# Mutating a minibinder against thiopurine S-methyltransferase

The starting design is a 94-residue minibinder that lays one strand and one helix against thiopurine S-methyltransferase from Bacteroidota. All structures and effects on binding described here come from computation, not experiment.

Target sequence: MNNKQCCTESSDKVLDQNYWDGQYKANTTGWDLGVISPPLKAYIDAIEDKNRAILIPGCGNTYEAAYLLEMGFTNITVIDIAPTLIRILQQKFATNNNIQIVLGDFFKHQGSYDLIIEQTFFCALPPTMRQEYVAKMHDLLAKNGKLAGVLFNRTFTAGPPFGGSQEEYKLLFKDAFEVLTMDVSKNSITPRANTELFIELKKMDATNVNLYKLEGIITNDSTSAVVSKLEKLESVLNVSINTDYTILLLVSTNEFPLSDLQEVLSYDNNLKINKI

Starting design: NKGNLKLIVELEDEDGGFSLYSDLTISGPDVDDVDNIGVSLSMRIKAKGKTEEEIDEAYEEVFDFFMEVFEDLFPEEKLEVIEEKMKKEFEKIR

Predicted structure:
């Protein structure tokens, strides 16, 4: 039985604007459960300052935005790449002055938010983009800003959705964010009911979070060597390389000239590092 | 202004050499009275290495998307007035 490779073929999909808009046109968003998770609802219910700037990226049908508006929040932005969805949201919220609806690519978006709410966006992204997600979240958050929401604590055989584990997420967000909460959502009885994590992550304001393009990495052993050497630099707090070895996330207390990073990697003539 | 509708489009190419941010606001006390609504457009453009034709295509894409949204929100007989106001705003930018 050699067909266990079929899950690899689904990872070849291009998850771009055309793909996601096609899901809304075809009404094939069955992975959307249609509800706000209880811990996220409880989190929102506890927020007293209704004027906080809140972003919901990859918002989909955006039950979170509707709930926030119901609870009296006045400064909400939702962004999605799918034009068909944005047209639907514009009809739904047409005259509401408390919500701003953006057609755009989250990774190119600019702004400053006190809170970013994550539900079903992280899992929609190829895992190779996770370091870019961390950097963009850090960039979009204002001082003392927070990322709150739900991540999957399981794997999936064919994405999207894409999953992971608490351990992977702790490493991914390390030092770019302070982990205030990352707990399995309360589920009543079975291990399958423990497939979600509620997260609350606070931006580490004093850190620089930078992305670099890597060339020449071909194995996990090679990535371990790169990480080990960079982590020895003074002021480096965390180094993370994505799963296809093309993106490096550097979390540090100081900026580095690119030449300093290239010199650390000069032990291998095939390794190149460039700014993104 | 009561009854504001705000529509934001961020259009970027894959290489990051082109980006367009547009902010279209329709405002007024009564959306049924299109003669008394204001239409304002603010745009910012980065177009390193792009031809005039490529830039014009991006403008047209944004304009067409705005019109699709307005077709969803306004009756057909009011779309001509809205389209004309939008064209004036786009002309100021070009």
């Amino acid at each position: 039985m050699n067909n266990k490779q079929c899950c690899t073929e689904s990872s070849d999909k291009v998850l771009d604007q055309n793909y996601w808009d096609g899901q809304y046109k075809a009404n094939t968003t069955g992975w959307d459960l249609g509800v706000i998770s209880p811990p996220l609802k409880a989190y929102i219910d506890a927020i007293e300052d209704k004027n906080r700037a809140i972003l919901i990226p990859g918002c989909g049908n955006t039950y979170e935005a509707a709930y926030l508006l119901e609870m009296g929040f006045t400064n909400i932005t939702v962004i999605d790449i799918a034009p068909t969805l944005i047209r639907i949201l514009q009809q739904k919220f047409a005259t509401n002055n408390n919500i701003q609806i953006v057609l755009g690519d989250f990774f190119k978006h600019q702004g400053s938010y006190d809170l970013i709410i994550e539900q079903t966006f992280f899992c929609a992204l190829p895992p190779t983009m996770r370091q870019e997600y961390v950097a963009k979240m850090h960039d979009l958050l204002a001082k003392n800003g927070k990322l709150a929401g739900v991540l999957f604590n399981r794997t999936f055989t064919a994405g999207p959705p894409f999953g992971g584990s608490q351990e992977e997420y702790k490493l991914l967000f390390k030092d770019a964010f302070e982990v205030l909460t990352m707990d399995v959502s309360k589920n009543s009885i079975t291990p399958r009911a423990n497939t979600e994590l509620f997260i609350e992550l606070k931006k580490m304001d004093a850190t620089n979070v930078n992305l670099y393009k890597l060339e020449g990495i071909i194995t996990n052993d090679s990535t371990s060597a790169v990480v080990s050497k960079l982590e020895k630099l003074e002021s480096v707090l965390n180094v993370s390389i994505n799963t296809d070895y093309t993106i490096l996330l550097l979390v540090s207390t100081n900026e580095f000239p690119l030449s300093d990073l290239q010199e650390v990697l000069s032990y291998d003539n095939n390794l190149k590092i460039n700014k993104i | 202004n009561k009854g504001n509708l705000k529509l934001i489009v961020e259009l970027e190419d894959e290489d990051g050499g082109f980006s367009l941010y547009s902010d279209l606001t329709i405002s007024g006390p009564d959306v049924d009275d299109v003669d008394n609504i204001g239409v304002s457009l603010s745009m910012r453009i980065k177009a390193k290495g792009k031809t005039e034709e490529e830039i014009d295509e991006a403008y047209e894409e944004v304009f067409d998307f705005f019109m699709e949204v307005f077709e969803d929100l306004f009756p057909e007989e009011k779309l001509e007035v809205i389209e004309e106001k939008m064209k004036k705003e786009f002309e100021k930018i070009r």

The binder's first strand pairs with a target strand, making backbone hydrogen bonds from I8 and E10 to target I101 and L103. Alongside it, the binder's first helix sets F65, E68, V69, D72 and L73 against the target helix bearing P83, I86, R87, Q90 and Q91.

Each round mutates the baseline, the best design so far, and is compared with it. Residues belong to the binder unless marked as the target's.

## Round 1

What do L7->F, F65->L and D72->T do together? L7 rests on target Q90, and F65 on target P83, I86, R87 and L103. D72 forms a salt bridge with target R87 and touches target Q91.

Result: The variant ranks far worse and has no reliable pose. Crowding, reduced packing or the missing charge could each contribute.

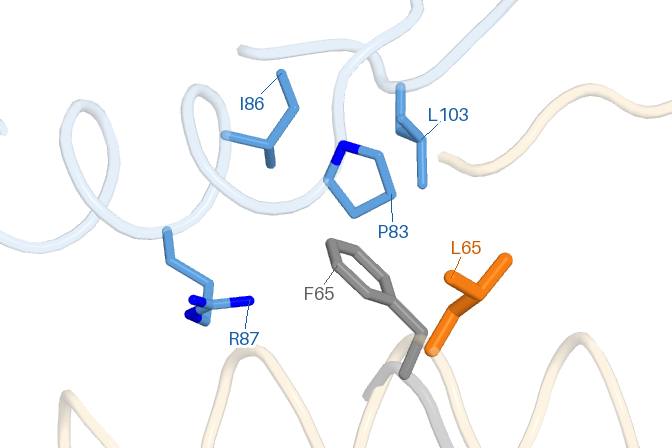
F65->L near target P83, I86, R87 and L103, with the old side chain gray, the new one orange and target residues blue. These views use one predicted model apiece and draw its polar contacts as dashes; some don't hold up in repeat predictions, and the text doesn't count them.

## Round 2

What happens with F65->V alone? The phenylalanine reaches from the binder's helix to target P83, I86, R87 and L103.

Result: This design ranks far worse and cannot be placed with confidence. Valine is probably too short for the gap, and its beta-branched shape suits helices poorly.

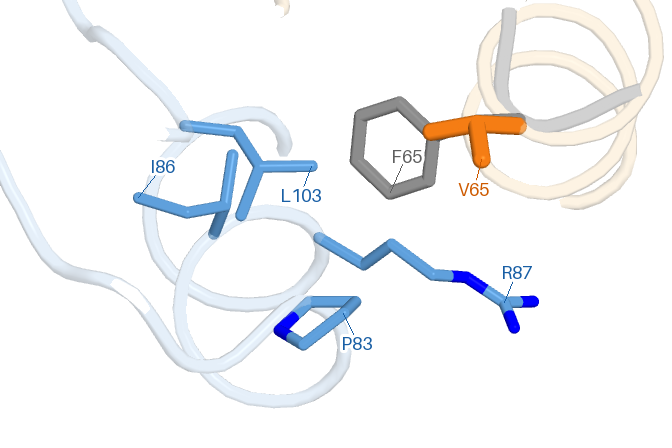
F65->V laid onto the earlier design's pose, with target P83, I86, R87 and L103.

## Round 3

How does the loop after the first strand respond to E14->P? E14 only grazes target K108.

Result: The mutant ranks worse, with an uncertain pose. Proline may restrict the loop's shape, and it also removes a negative charge near the target lysine.

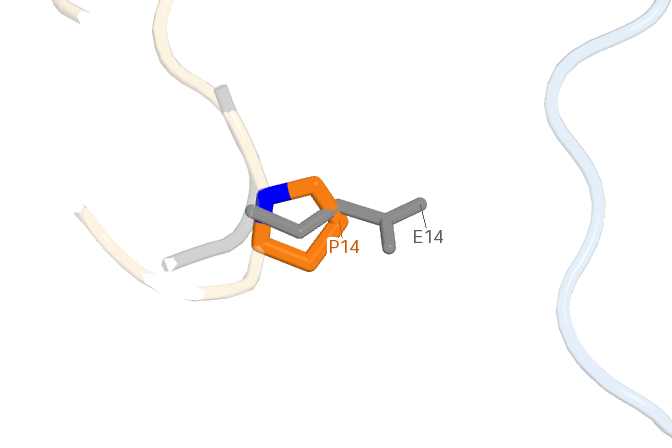
E14->P, with no target residue near enough to draw.

## Round 4

What comes of V9->I and E12->S in the first strand? V9 lies against target L103, and E12 against target K108.

Result: The pair ranks far better and enters the baseline. Both positions keep their partners, but the surroundings shift. L7 gains target I101, E68 gains target P83, and V69 takes over target I86 from F65. N4 loses its backbone hydrogen bond to target N97, and K6 leaves target Q100. The binder may be settling into a better fit, though this round cannot credit either mutation alone.

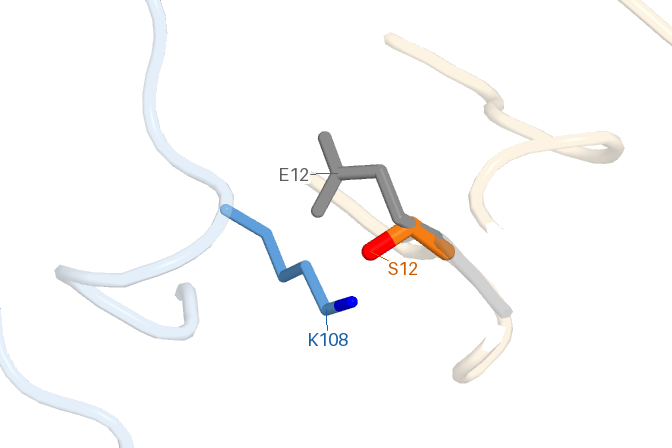
E12->S beside target K108, with the old binder laid onto the new pose.

## Round 5

How does F65->L fare by itself? In the current baseline, this helix residue contacts target P83 and L103.

Result: Leucine ranks better and is carried forward. It keeps target L103, while V69 picks up target P83. Leucine favors helices and reaches farther than valine, so it may preserve the hydrophobic contact while leaving more room than the ring. Round 1's outcome may therefore reflect its other mutations or its different baseline.

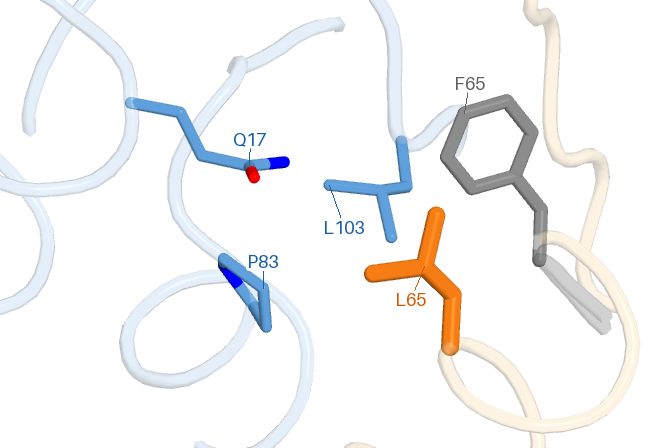
F65->L with target Q17, P83 and L103.

## Round 6

Does F18->D matter? F18 sits in the second strand and has no lasting contact with the target.

Result: The design ranks worse. D18 also lacks a steady target partner, and D13 gains a backbone hydrogen bond to target K108, so the contacts do not explain the drop. Aspartate, a poor strand former, may unsettle the binder's own fold.

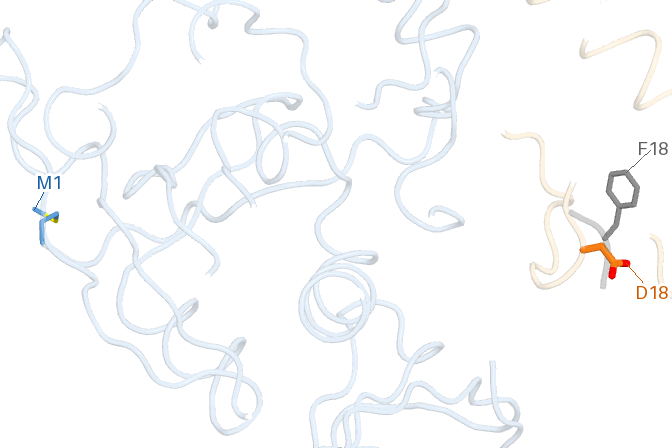
F18->D with target M1.

## Round 7

What does I9->V, a return to valine, change? The isoleucine in the first strand leans on target L103.

Result: The ranking is about level, and the baseline keeps I9. Valine touches the same target residue, so the extra methyl group seems dispensable. This points to E12->S as the likelier source of round 4's gain.

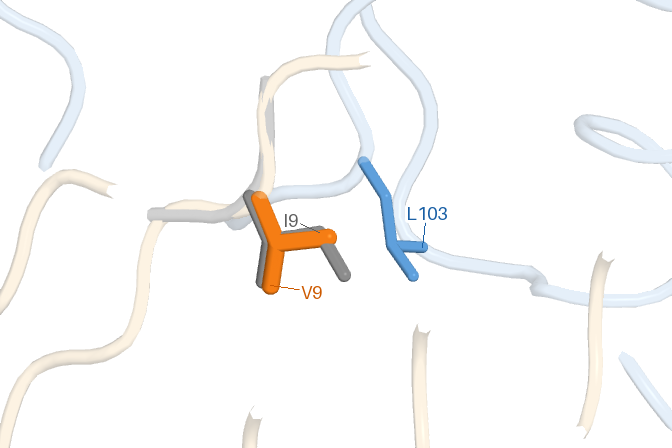
I9->V beside target L103.

## Round 8

What follows from combining L5->Q, I9->V and F18->L? In the first strand, L5 touches target Q90 and I9 touches target L103. F18, in the second, has no steady target partner.

Result: The combination ranks better, and all three mutations join the baseline. Q5 lies against target A94, V9 retains target L103, and L18 still makes no lasting contact. Since I9->V alone was neutral, the gain probably involves the other mutations. Glutamine may suit a partly exposed edge, and leucine keeps the hydrophobic character that aspartate lacked, but their effects are not separated.

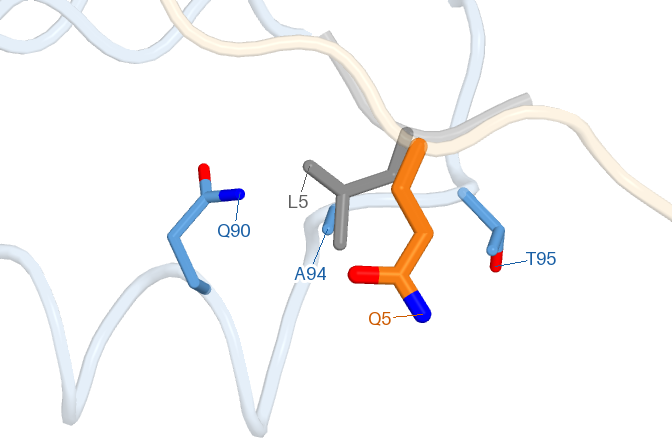
L5->Q with target Q90, A94 and T95.

## Round 9

How do N4->Y, I8->F and L73->D act together? Loop residue N4 brushes target A94 and T95. I8 contacts target Q100 and V102 while pairing with the target strand, and helix residue L73 covers target R87, Q90 and Q91.

Result: This variant ranks far worse. Y4 and F8 keep the earlier contacts, but D73 trades its packing for a hydrogen bond to target Q91. E71 gains a salt bridge with target R87, and E14 loses a backbone hydrogen bond to target K108. Lost packing at position 73 is a plausible cause, although the two new rings may share the blame.

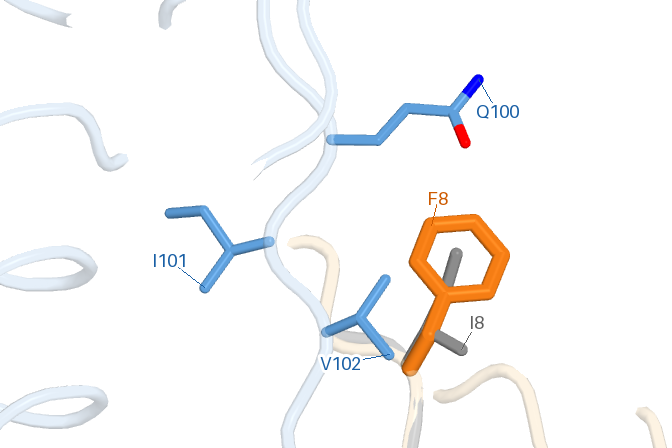
I8->F with target Q100, I101 and V102.

## Round 10

What is the effect of V9->K with F70->L? Strand residue V9 sits against target L103, while helix residue F70 has only a glancing contact with target Q90.

Result: The pair ranks far worse, and no dependable pose emerges. Lysine probably brings a charge into a hydrophobic contact, though losing F70 could also disturb the binder's core.

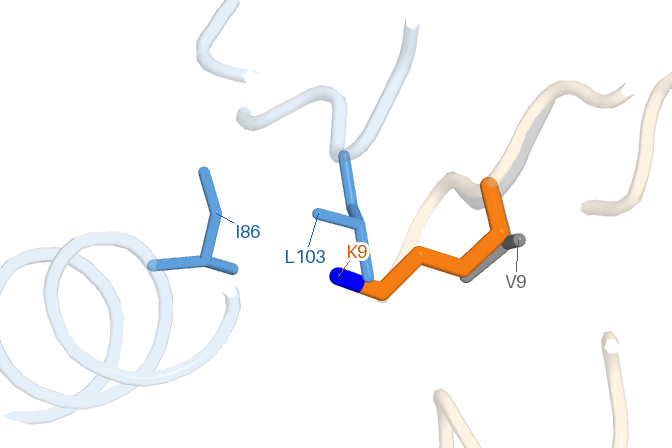
V9->K laid onto the earlier design's pose, with target I86 and L103.

## Round 11

Where do N1->L and L65->W leave the design? N1, at the chain's tip, skims target T95, and L65 in the helix meets target L103.

Result: It ranks worse despite added contacts. L1 reaches target Q91, and W65 spreads across target Q17, P83 and L103. Tryptophan may be too bulky for the helix to seat well, consistent with leucine outranking phenylalanine, but N1->L could also contribute.

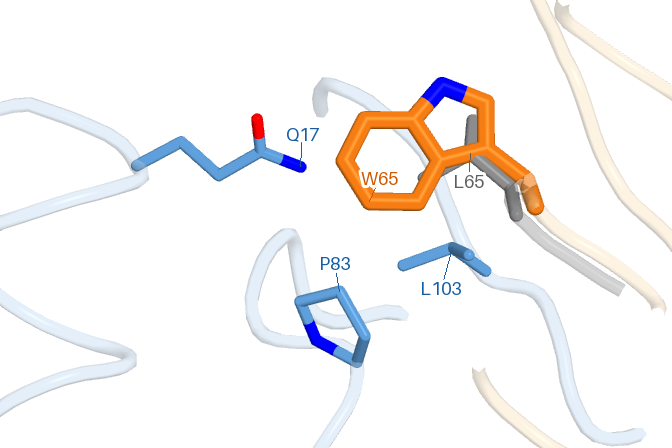
L65->W with target Q17, P83 and L103.

## Round 12

What happens when N1->D and G3->V accompany V9->K? N1 and G3, in the opening loop, lightly touch target T95, and V9 rests on target L103.

Result: The trio ranks far worse, leaving the binder's placement unresolved. Both variants carrying K9 fare alike, which strengthens the case against a charge there, although neither tests it alone.

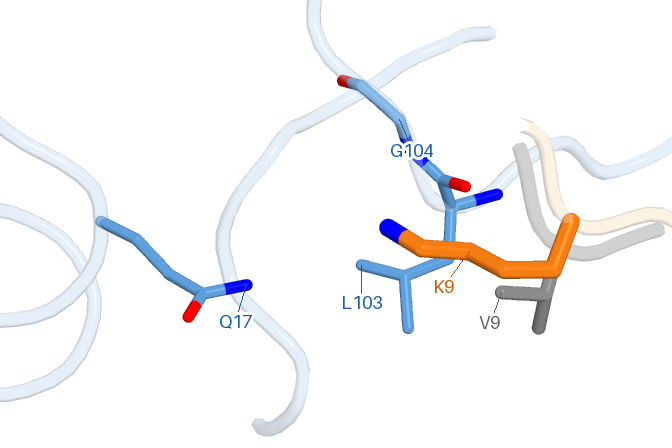
V9->K laid onto the earlier design's pose, with target Q17, L103 and G104.

## Round 13

How does the design respond to V9->A, E10->D and V69->A? V9 contacts target L103. Its strand neighbor E10 touches target V102, pairs with the backbone of target L103 and hydrogen bonds to target H109. Helix residue V69 meets target P83, I86 and R87, with a backbone hydrogen bond to the last.

Result: The mutant ranks far worse and yields no trustworthy pose. All three side chains are shorter and may no longer reach their partners, but their individual shares are unknown.

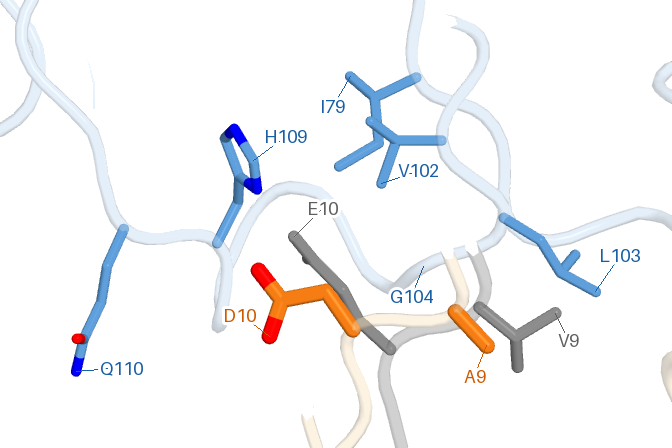
E10->D and V9->A with target I79, V102, L103, G104, H109 and Q110.

## Round 14

Does N1->H make a difference? The terminal asparagine scarcely reaches target T95.

Result: The ranking is essentially unchanged, so the baseline stands. H1 has no steady target contact, and I8 loses its packing against target Q100. The chain's tip probably contributes little.

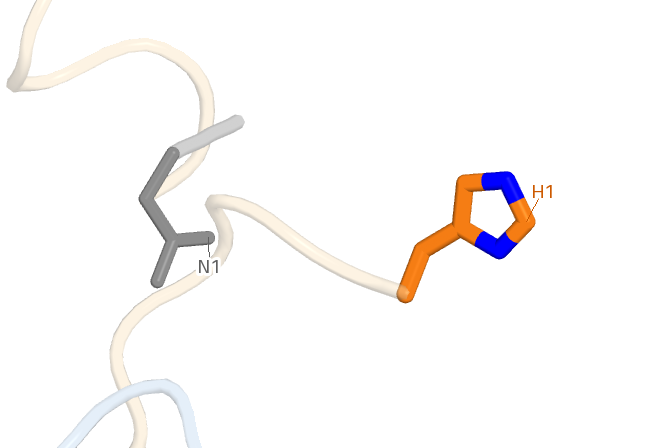
N1->H with the old binder laid onto the new pose and no target residue near enough to draw.

## The final design

The best design is the baseline from round 8, carrying L5->Q, E12->S, F18->L and F65->L relative to the start. It ranks far better than the starting design, and its interface is predicted with confidence.

Final sequence: NKGNQKLIVELSDEDGGLSLYSDLTISGPDVDDVDNIGVSLSMRIKAKGKTEEEIDEAYEEVFDLFMEVFEDLFPEEKLEVIEEKMKKEFEKIR

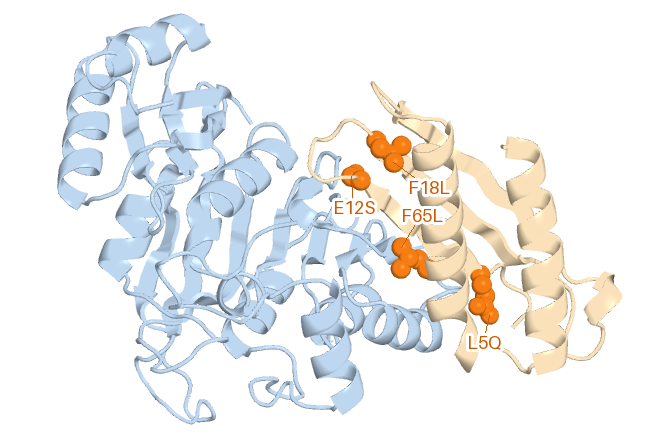
The final complex, with the target pale blue, the binder pale orange and side chains that differ from the start as orange spheres.

## What this target wants

The predictions favor a binder strand that pairs with target I101 and L103 through positions 8 and 10, with L7 against target Q90 and I101 and E10 reaching target H109. Position 9 suits valine or isoleucine against target L103. Beside target K108, serine appears preferable to glutamate at position 12.

On the helix, they favor medium-sized hydrophobic side chains: L65 against target L103, V69 against target P83, I86 and R87, and L73 across target R87, Q90 and Q91. Q5 and L18 are supported only in combination.

The predictions disfavor valine at 65, proline at 14 and aspartate at 18. Combined mutations also argue, less directly, against lysine at 9, tryptophan at 65, aspartate at 73, and shortening positions 9, 10 and 69 together.